A phenylalanine sits on a loop between two strands of the Der-p2-like allergen from Leptotrombidium deliense, at one end of a largely hydrophobic site. Here a 93-residue minibinder is varied against that site. Every structure and outcome is a computed prediction, with no measured affinity behind it.

Target: MINCKMQFYVLRKDLCITAHNMHDVSKTRKGEIQTVSIDPCTSEPCTLKGGTTATITIVFVSNQDSNTATLGGCASMKVFLSTVTLMNFPTTNICDQVNCPIVAGNTYTVKYSVEVPSKNANNVEIKMTLSGDKGNTGCVKFIVNITK

Starting binder: DDFDLWDFAAFDFSTKDKKLKEYVLVQMENLFIDLFKKEKDPEEKMSLVRFFYSLMLKMKIEELSDKYKKRARKFKRRLEKLIKEFEEEEKKQ

The predicted pose of the binder on its target:
């Protein structure tokens, strides 16, 4: 199972960038993530319909030279003082999308499609993590709502 | 249909429907036992315990029937004990 292990601890020590606008990662010192978007989305925070496919698009600048590249993530919710992982997005090899090896300082665009569960949930946090041979090369999180 | 983590995370514990809360308590216990048994990663096991404990903090146990009040208190204490055990193990490291 690929998951958001140590969700609580990771969030506290994570250099992950929080996106407030799905079409635009706001501003300075956001690390290597340039933009993140999710489709379909009509207004923010995006409401995703259960049983449909949502596609996340990320533009990032690699922090490393790497022969490998992967993209994965999870959906989670905060309940009181705890965070629970609701769904794991399996880590996927993205070399076909970025034509590995990836090169430090180069910009790449990647997509990840997910089947939206048929649930009603508000304020679901989506975390997406990009990795190479030397570890994390990008992390972004954003909020969505889900309806049946 | 049985409750999963999505259902518990979104459940409105402020409801006054006693029978619904009692049903949810039973579903919560059953899912916890199943997930806790299957999870092999100690850190994920601790996250599960803390999540279910947080749900029990939101449960208004006093609103349940006497039978389910006792059951709820027992489950909550079980979770508290597990949390203390995890924290004691962390201190030894």
């Amino acid at each position: 199972m690929i998951n958001c292990k140590m969700q609580f601890y990771v969030l506290r020590k994570d250099l992950c960038i929080t996106a407030h606008n799905m079409h635009d990662v706001s501003k300075t010192r956001k690390g290597e993530i340039q933009t993140v978007s999710i489709d379909p989305c009509t207004s923010e925070p995006c409401t995703l319909k259960g049983g449909t496919t949502a596609t996340i698009t990320i533009v990032f600048v690699s922090n490393q030279d790497s022969n490998t590249a992967t993209l994965g993530g999870c959906a989670s919710m905060k309940v009181f003082l705890s965070t629970v992982t609701l769904m794991n997005f399996p880590t996927t090899n993205i070399c076909d999308q970025v034509n590995c090896p990836i090169v430090a300082g180069n910009t790449y665009t990647v997509k990840y499609s997910v089947e939206v569960p048929s649930k009603n949930a508000n304020n679901v946090e989506i975390k997406m993590t990009l990795s190479g041979d030397k570890g994390n090369t990008g992390c972004v999180k954003f909020i969505v709502n889900i309806t049946k | 249909d049985d409750f999963d983590l999505w259902d518990f995370a979104a459940f409105d514990f402020s409801t006054k429907d006693k029978k619904l809360k009692e049903y949810v308590l039973v579903q919560m216990e059953n899912l916890f036992i199943d997930l806790f048994k299957k999870e092999k990663d100690p850190e994920e096991k601790m996250s599960l315990v803390r999540f279910f404990y947080s749900l029990m903090l939101k449960m208004k146990i006093e609103e349940l029937s006497d039978k389910y009040k006792k059951r709820a208190r027992k489950f909550k204490r079980r979770l508290e004990k597990l949390i203390k055990e995890f924290e004691e193990e962390e201190k030894k490291q």

That phenylalanine is target F80, and S54 and L57 of binder helix 3 rest against it, while binder F51 covers target V79 and V84. From helix 1, binder W6 hydrogen-bonds to the backbone of target L86 and lies among target L86, M87, P117, K119, A121, V124 and I146. Binder D4 and D7 form salt bridges with target K119. Each round makes substitutions in the incumbent, the best binder so far.

## Round 1: D4A+L55M

Binder D4, just ahead of helix 1, pairs with target K119, and L55 in helix 3 grazes target V79. Replacing both is predicted to destabilize the complex severely. No reliable pose emerges. Alanine cannot keep the salt bridge, which seems a greater loss than exchanging leucine for methionine, though the two effects are not separated.

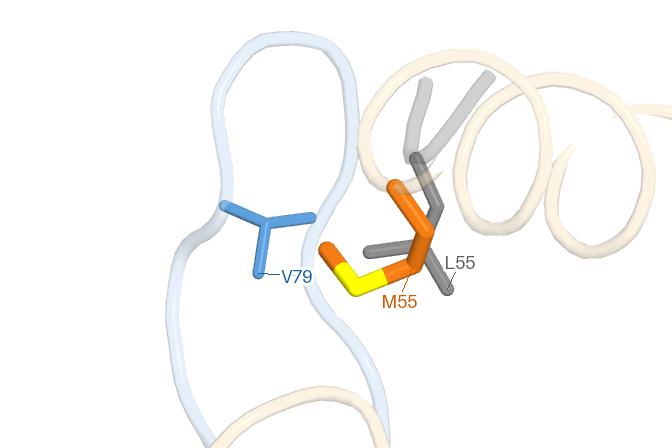
L55M beside target V79, with the old side chain gray, the new one orange and the target blue. In every panel, a dashed line is a polar contact in that particular model; some don't hold up in repeat predictions, and the text doesn't count them.

## Round 2: D7W+F51Q

In helix 1, binder D7 also pairs with target K119, while F51 in helix 3 lies on target V79 and V84. The prediction is a much less stable complex, with the binder's placement uncertain. A polar glutamine is a poor partner for two valines and is a likely cause, although a salt bridge is removed at the same time.

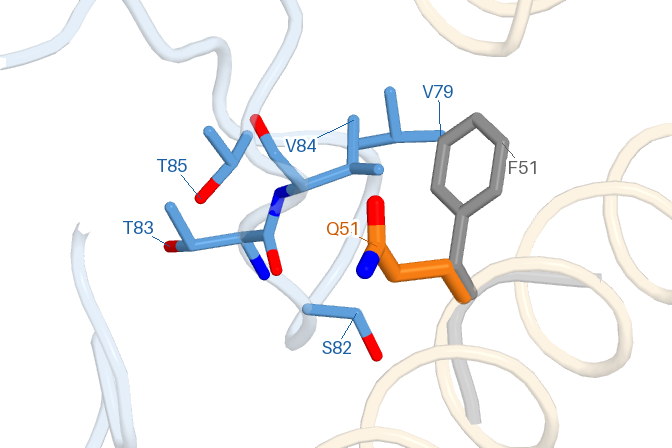
F51Q, laid onto the earlier design's pose, with target V79, S82, T83, V84 and T85.

## Round 3: D7N+S54N+E90Q

Three binder residues become amides: D7 at target K119, S54 against target F80, and E90, which brushes target Y9 from helix 4. Together they are predicted to destabilize the complex greatly, leaving no dependable contacts to read. Crowding beside target F80 and the loss of negative charge are both possible reasons.

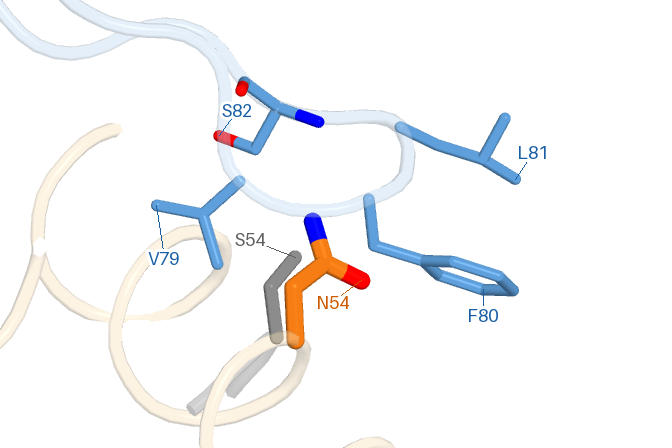
S54N with target V79, F80, L81 and S82.

## Round 4: M46D+L55Y

Both positions lie in binder helix 3, where M46 has no lasting target contact and L55 just reaches target V79. This pair is predicted to destabilize the complex, so the starting design remains the incumbent. The pose is unresolved. Aspartate may weaken the helix, or tyrosine may be too bulky beside the valine.

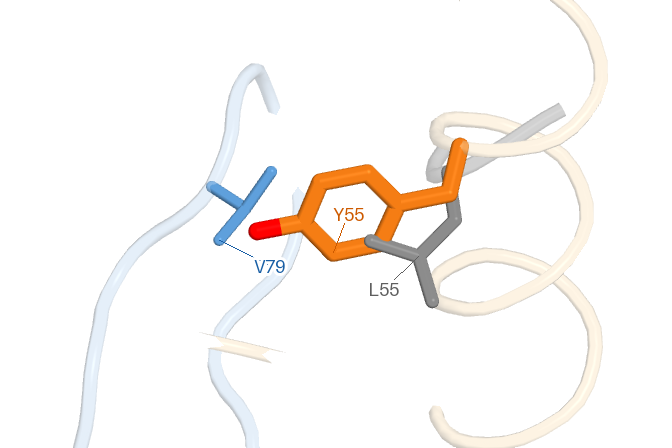
L55Y next to target V79.

## Round 5: A10G+S47N+S54G

Binder A10 in helix 1 skims target N120. In helix 3, S47 has no regular partner and S54 leans on target F80. The combination is predicted to stabilize the complex, and all three substitutions are carried forward.

Binder G10 now makes a backbone-to-backbone hydrogen bond with target N120, and binder A9 does the same with target N122 while packing against target A121. Binder F8 gains target M77. Binder N47 hydrogen-bonds to target S82 and the backbone of target T83, and G54 only brushes target V79 and F80. The glycines plausibly let both helices settle closer while asparagine reaches the strand edge, but no one substitution can take the credit.

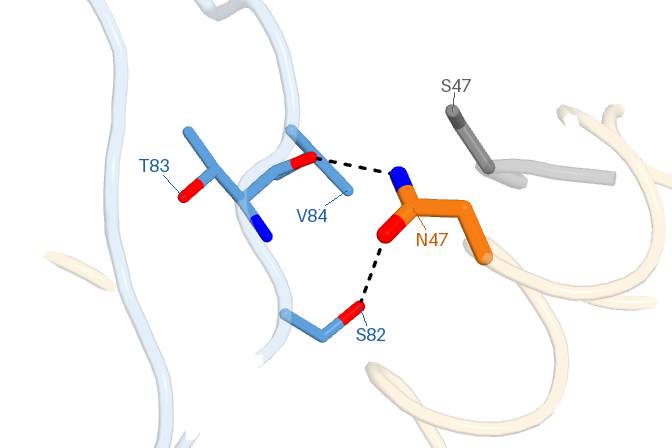
S47N with target S82, T83 and V84.

## Round 6: A9E+L57N

Binder A9 sits against target A121 and bonds to the backbone of target N122, and binder L57 rests on target F80. Making both polar is predicted to destabilize the complex sharply. No trustworthy pose remains. Glutamate probably fits badly in the alanine's close quarters, and asparagine offers the phenyl ring little hydrophobic surface.

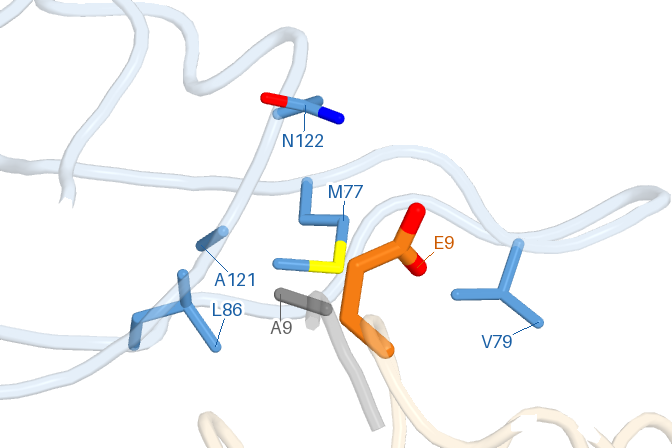
A9E among target M77, V79, L86, A121 and N122.

## Round 7: G10F+E44R

Binder G10 holds the backbone bond to target N120, while E44 in helix 3 lies against target K5. A large destabilization is predicted, and the binder cannot be placed with confidence. A phenyl ring could prevent the two backbones from meeting, and arginine would put a positive charge beside a lysine.

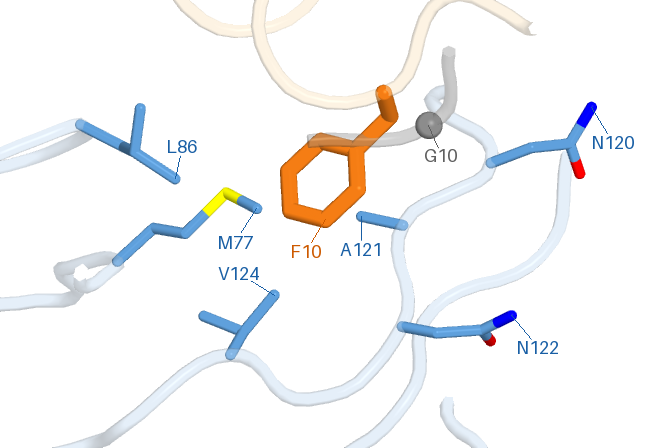
G10F with target M77, L86, N120, A121, N122 and V124.

## Round 8: L57Y+M59L

In binder helix 3, L57 contacts target F80 and M59 has no consistent target partner. These substitutions are predicted to stabilize the complex, giving a new incumbent. Binder Y57 stays on target F80, L59 remains off the interface, and the intervening K58 gains contact with target V79. Pairing two aromatic rings is a reasonable explanation, though the leucine may contribute within the binder.

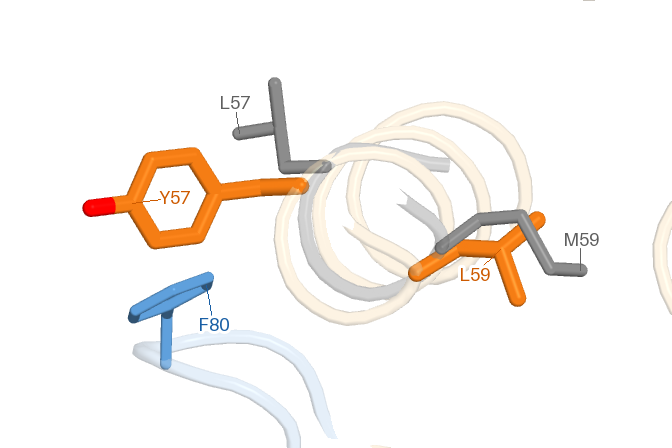
L57Y+M59L with target F80.

## Round 9: K18T+M46L

Neither binder K18 in helix 2 nor M46 in helix 3 engages the target steadily. The variant is predicted to stabilize the complex, and both substitutions are kept. The new side chains also stay off the interface, so the contacts do not explain the gain. An effect on the binder's own fold is possible.

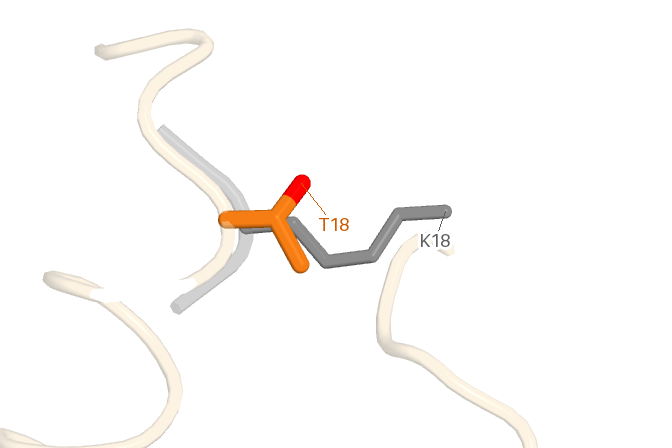
K18T, with no target residue near enough to draw.

## Round 10: G54R+K58I

In the incumbent, binder G54 and K58, a turn apart on helix 3, make only glancing contact with target V79 and F80. Their replacement is predicted to destabilize the complex strongly.

Yet binder R54 packs against target F80 and hydrogen-bonds to target S82, I58 covers target V79 and F80, and binder F51 gains target T83. These added contacts do not account for the loss. Perhaps fitting an arginine where the helix approaches the loop costs more than they return.

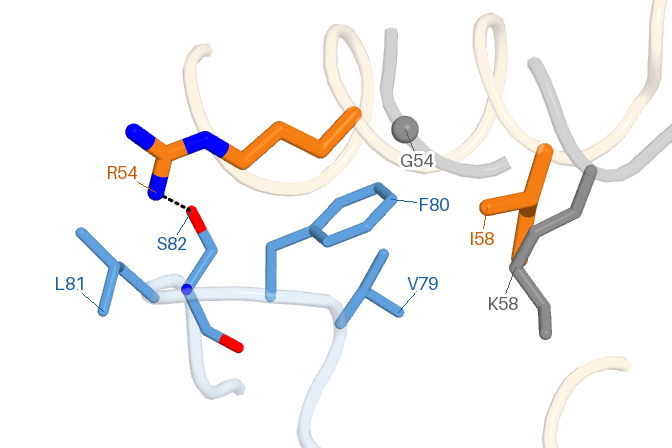
G54R+K58I facing target V79, F80, L81 and S82.

## Round 11: D7W+F8I+F51W

Binder D7 pairs with target K119 and F8 touches target M77. Binder F51 by now spans target M77, V79, S82 and V84, with a backbone hydrogen bond to that serine. Predicted stability is essentially unchanged, and the incumbent stays.

Binder W51 covers the same residues, adds target T83 and hydrogen-bonds to the backbone of target M77, which binder I8 still contacts. Binder W7 has no steady partner, and W6 loses target V124. Elsewhere, binder D1 pairs with target K148 and binder A9 reaches target L86. Gains and losses may cancel, but in this combination the site accepts a larger aromatic and does without the D7 salt bridge.

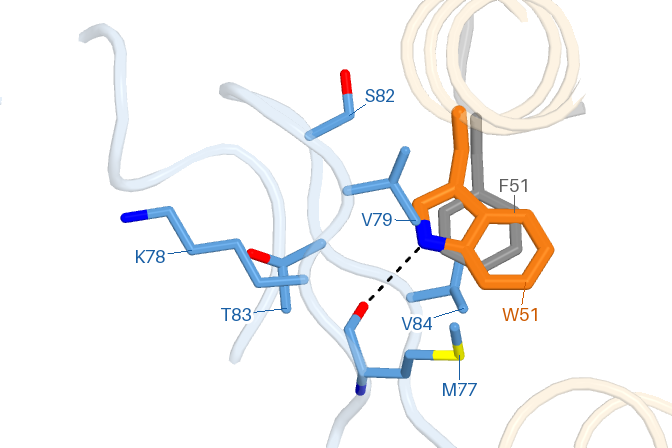
F51W with target M77, K78, V79, S82, T83 and V84.

## Round 12: A9S+R50K

Binder A9 adjoins target A121 and N122, and R50 in helix 3 lightly touches target S82. The two substitutions are predicted to destabilize the complex heavily, with no reliable pose. As with glutamate earlier, a polar group at binder position 9 may suit its snug, nonpolar contact poorly, although neither round changes that position alone.

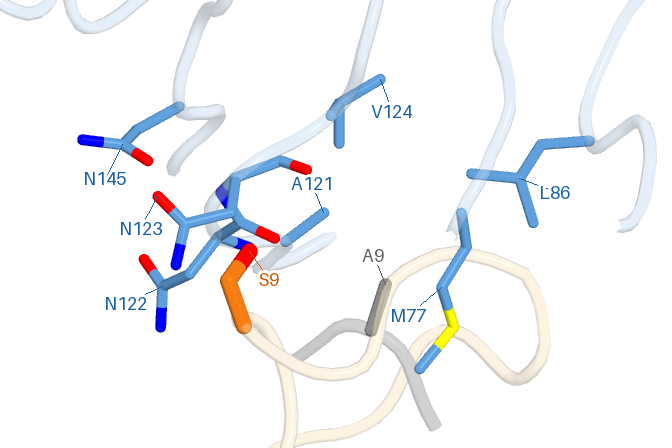
A9S, laid onto the earlier design's pose, with target M77, L86, A121, N122, N123, V124 and N145.

## Round 13: L5I+L55F

Binder L5 in helix 1 rests on target V84, and binder L55 now packs against target V79. The complex is predicted to be far less stable, and its arrangement is uncertain. Both replacements are hydrophobic, so shape is the likelier problem: isoleucine branches close to the backbone, and phenylalanine is broader and more rigid than leucine.

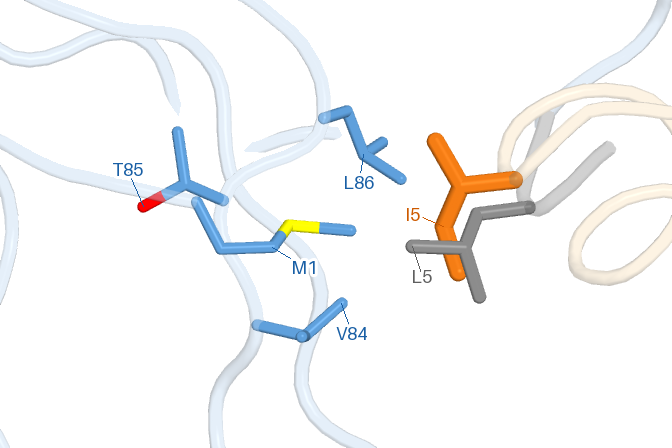
L5I beside target M1, V84, T85 and L86.

## Round 14: L5M+L48K

Both binder leucines face target V84, L5 closely and L48 marginally from helix 3. Exchanging them is predicted to destabilize the complex. Binder M5 and K48 keep those respective contacts and F51 gains target T83, but binder W6 loses target V124 and D7 parts from target K119. This suggests a shift of helix 1, though lysine beside a valine may also carry a cost.

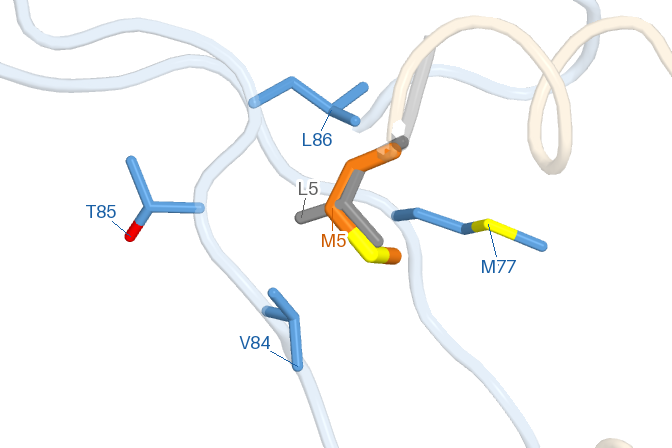
L5M with target M77, V84, T85 and L86.

## Round 15: L5A+D41S

Binder L5, on target V84, changes along with D41, a loop residue that no longer has a steady target partner. This variant is predicted to destabilize the complex.

Binder A5 merely skims target M77, V84 and L86. The salt bridges to target K119 disappear and binder W6 loses target V124, although binder A9 gains target L86 and F51 gains target T83. Leucine may be the right size and shape to seat the start of helix 1.

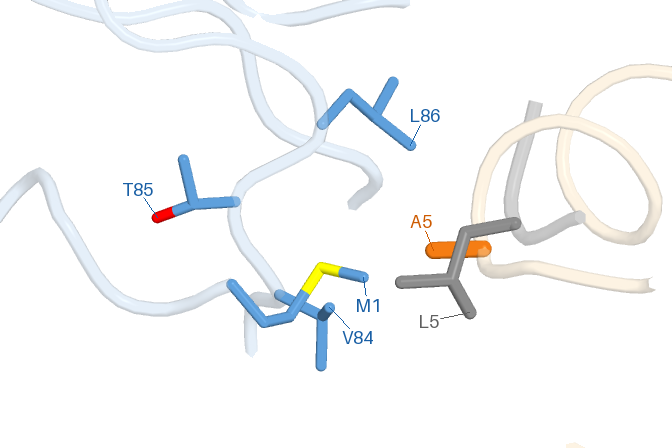
L5A near target M1, V84, T85 and L86.

## Round 16: D4V+F8V+F51H

Binder D4 pairs with target K119, F8 lies on target M77, and F51 covers the patch around target V79 and V84. Changing all three is predicted to destabilize the complex drastically, and no convincing pose is found. The likely costs are a lost charge pair, less hydrophobic cover for the methionine, and a smaller, more polar ring over the valines.

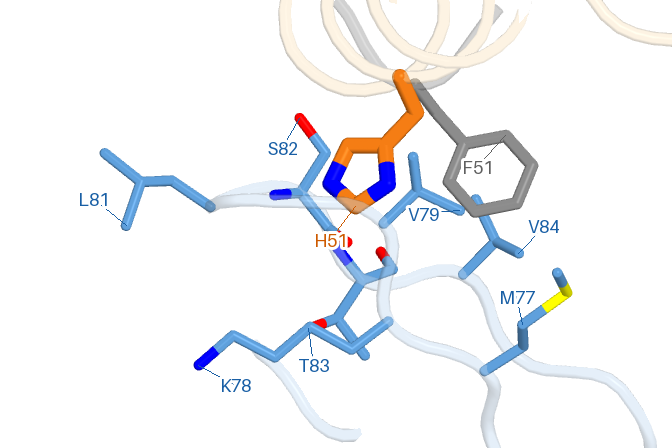
F51H, laid onto the earlier design's pose, with target M77, K78, V79, L81, S82, T83 and V84.

## Round 17: F51A+G54A

Binder F51 spreads across target M77, V79, S82 and V84, while G54, a turn along, grazes target V79 and F80. The two alanines are predicted to destabilize the complex greatly. Binder A51 scarcely reaches target V79, S82 and V84, and A54 packs against target V79. Losing the ring probably leaves a gap that a nearby methyl cannot fill, and that methyl may itself hinder close approach.

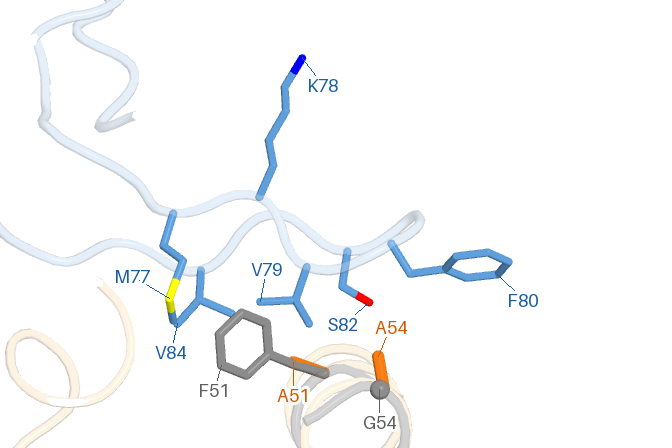
F51A+G54A with target M77, K78, V79, F80, S82 and V84.

## Round 18: D41E+L55M+Y57F

Binder D41 has no regular target contact, L55 sits on target V79, and Y57 meets target F80. The prediction is a destabilized complex, so the incumbent is retained. Binder E41 remains unengaged, M55 touches target M77 as well as V79, and F57 stays on target F80. The contacts offer no clear reason, though the missing hydroxyl or methionine's flexibility might matter.

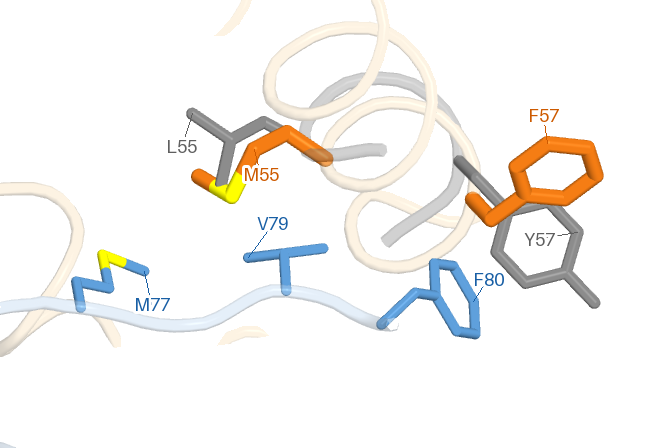
L55M+Y57F with target M77, V79 and F80.

## What the target wants

The best design is the one from round 9, carrying A10G+K18T+M46L+S47N+S54G+L57Y+M59L. It is predicted to form a far more stable complex than the starting binder.

Final binder: DDFDLWDFAGFDFSTKDTKLKEYVLVQMENLFIDLFKKEKDPEEKLNLVRFFYGLMYKLKIEELSDKYKKRARKFKRRLEKLIKEFEEEEKKQ

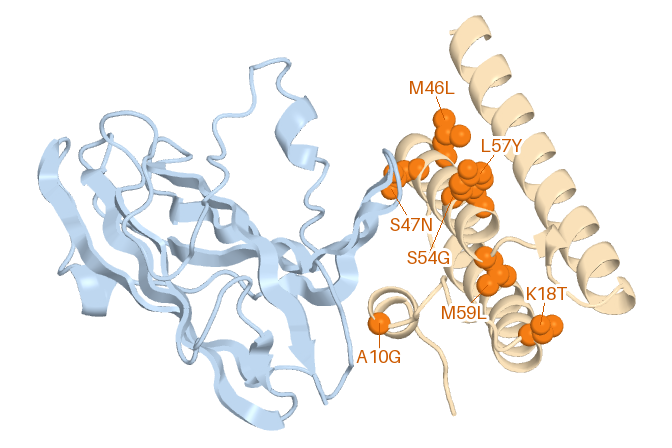
The whole final complex, with the target pale blue, the binder pale orange and side chains that differ from the start as orange spheres.

On helix 3, the predictions favor a large, hydrophobic aromatic at binder position 51 over target M77, V79 and V84. Phenylalanine serves and tryptophan appears tolerated, whereas variants with glutamine, histidine or alanine fare much worse. Around it, they favor binder N47 bonding to the backbone of target T83, L55 on target V79, Y57 on target F80, and glycine at position 54, where the helix passes that loop.

On helix 1, binder W6 fills the pocket around target L86, P117 and V124, although no round tests its replacement. The predictions favor leucine at binder position 5 against target V84, a hydrophobic side chain at 8 against target M77, and alanine and glycine at 9 and 10, whose backbones bond to target N122 and N120. Binder D4 and D7 complement target K119, with D7 apparently the more dispensable.

The modelled results argue against polar side chains at binder positions 9 and 51, added bulk at 10 and 54, and reshaping the leucines at 5 and 55. Because every round combines substitutions, these preferences remain inferences. Overall, the predictions favor closely fitted hydrophobic side chains, with small residues where the backbones meet, over simply adding contacts.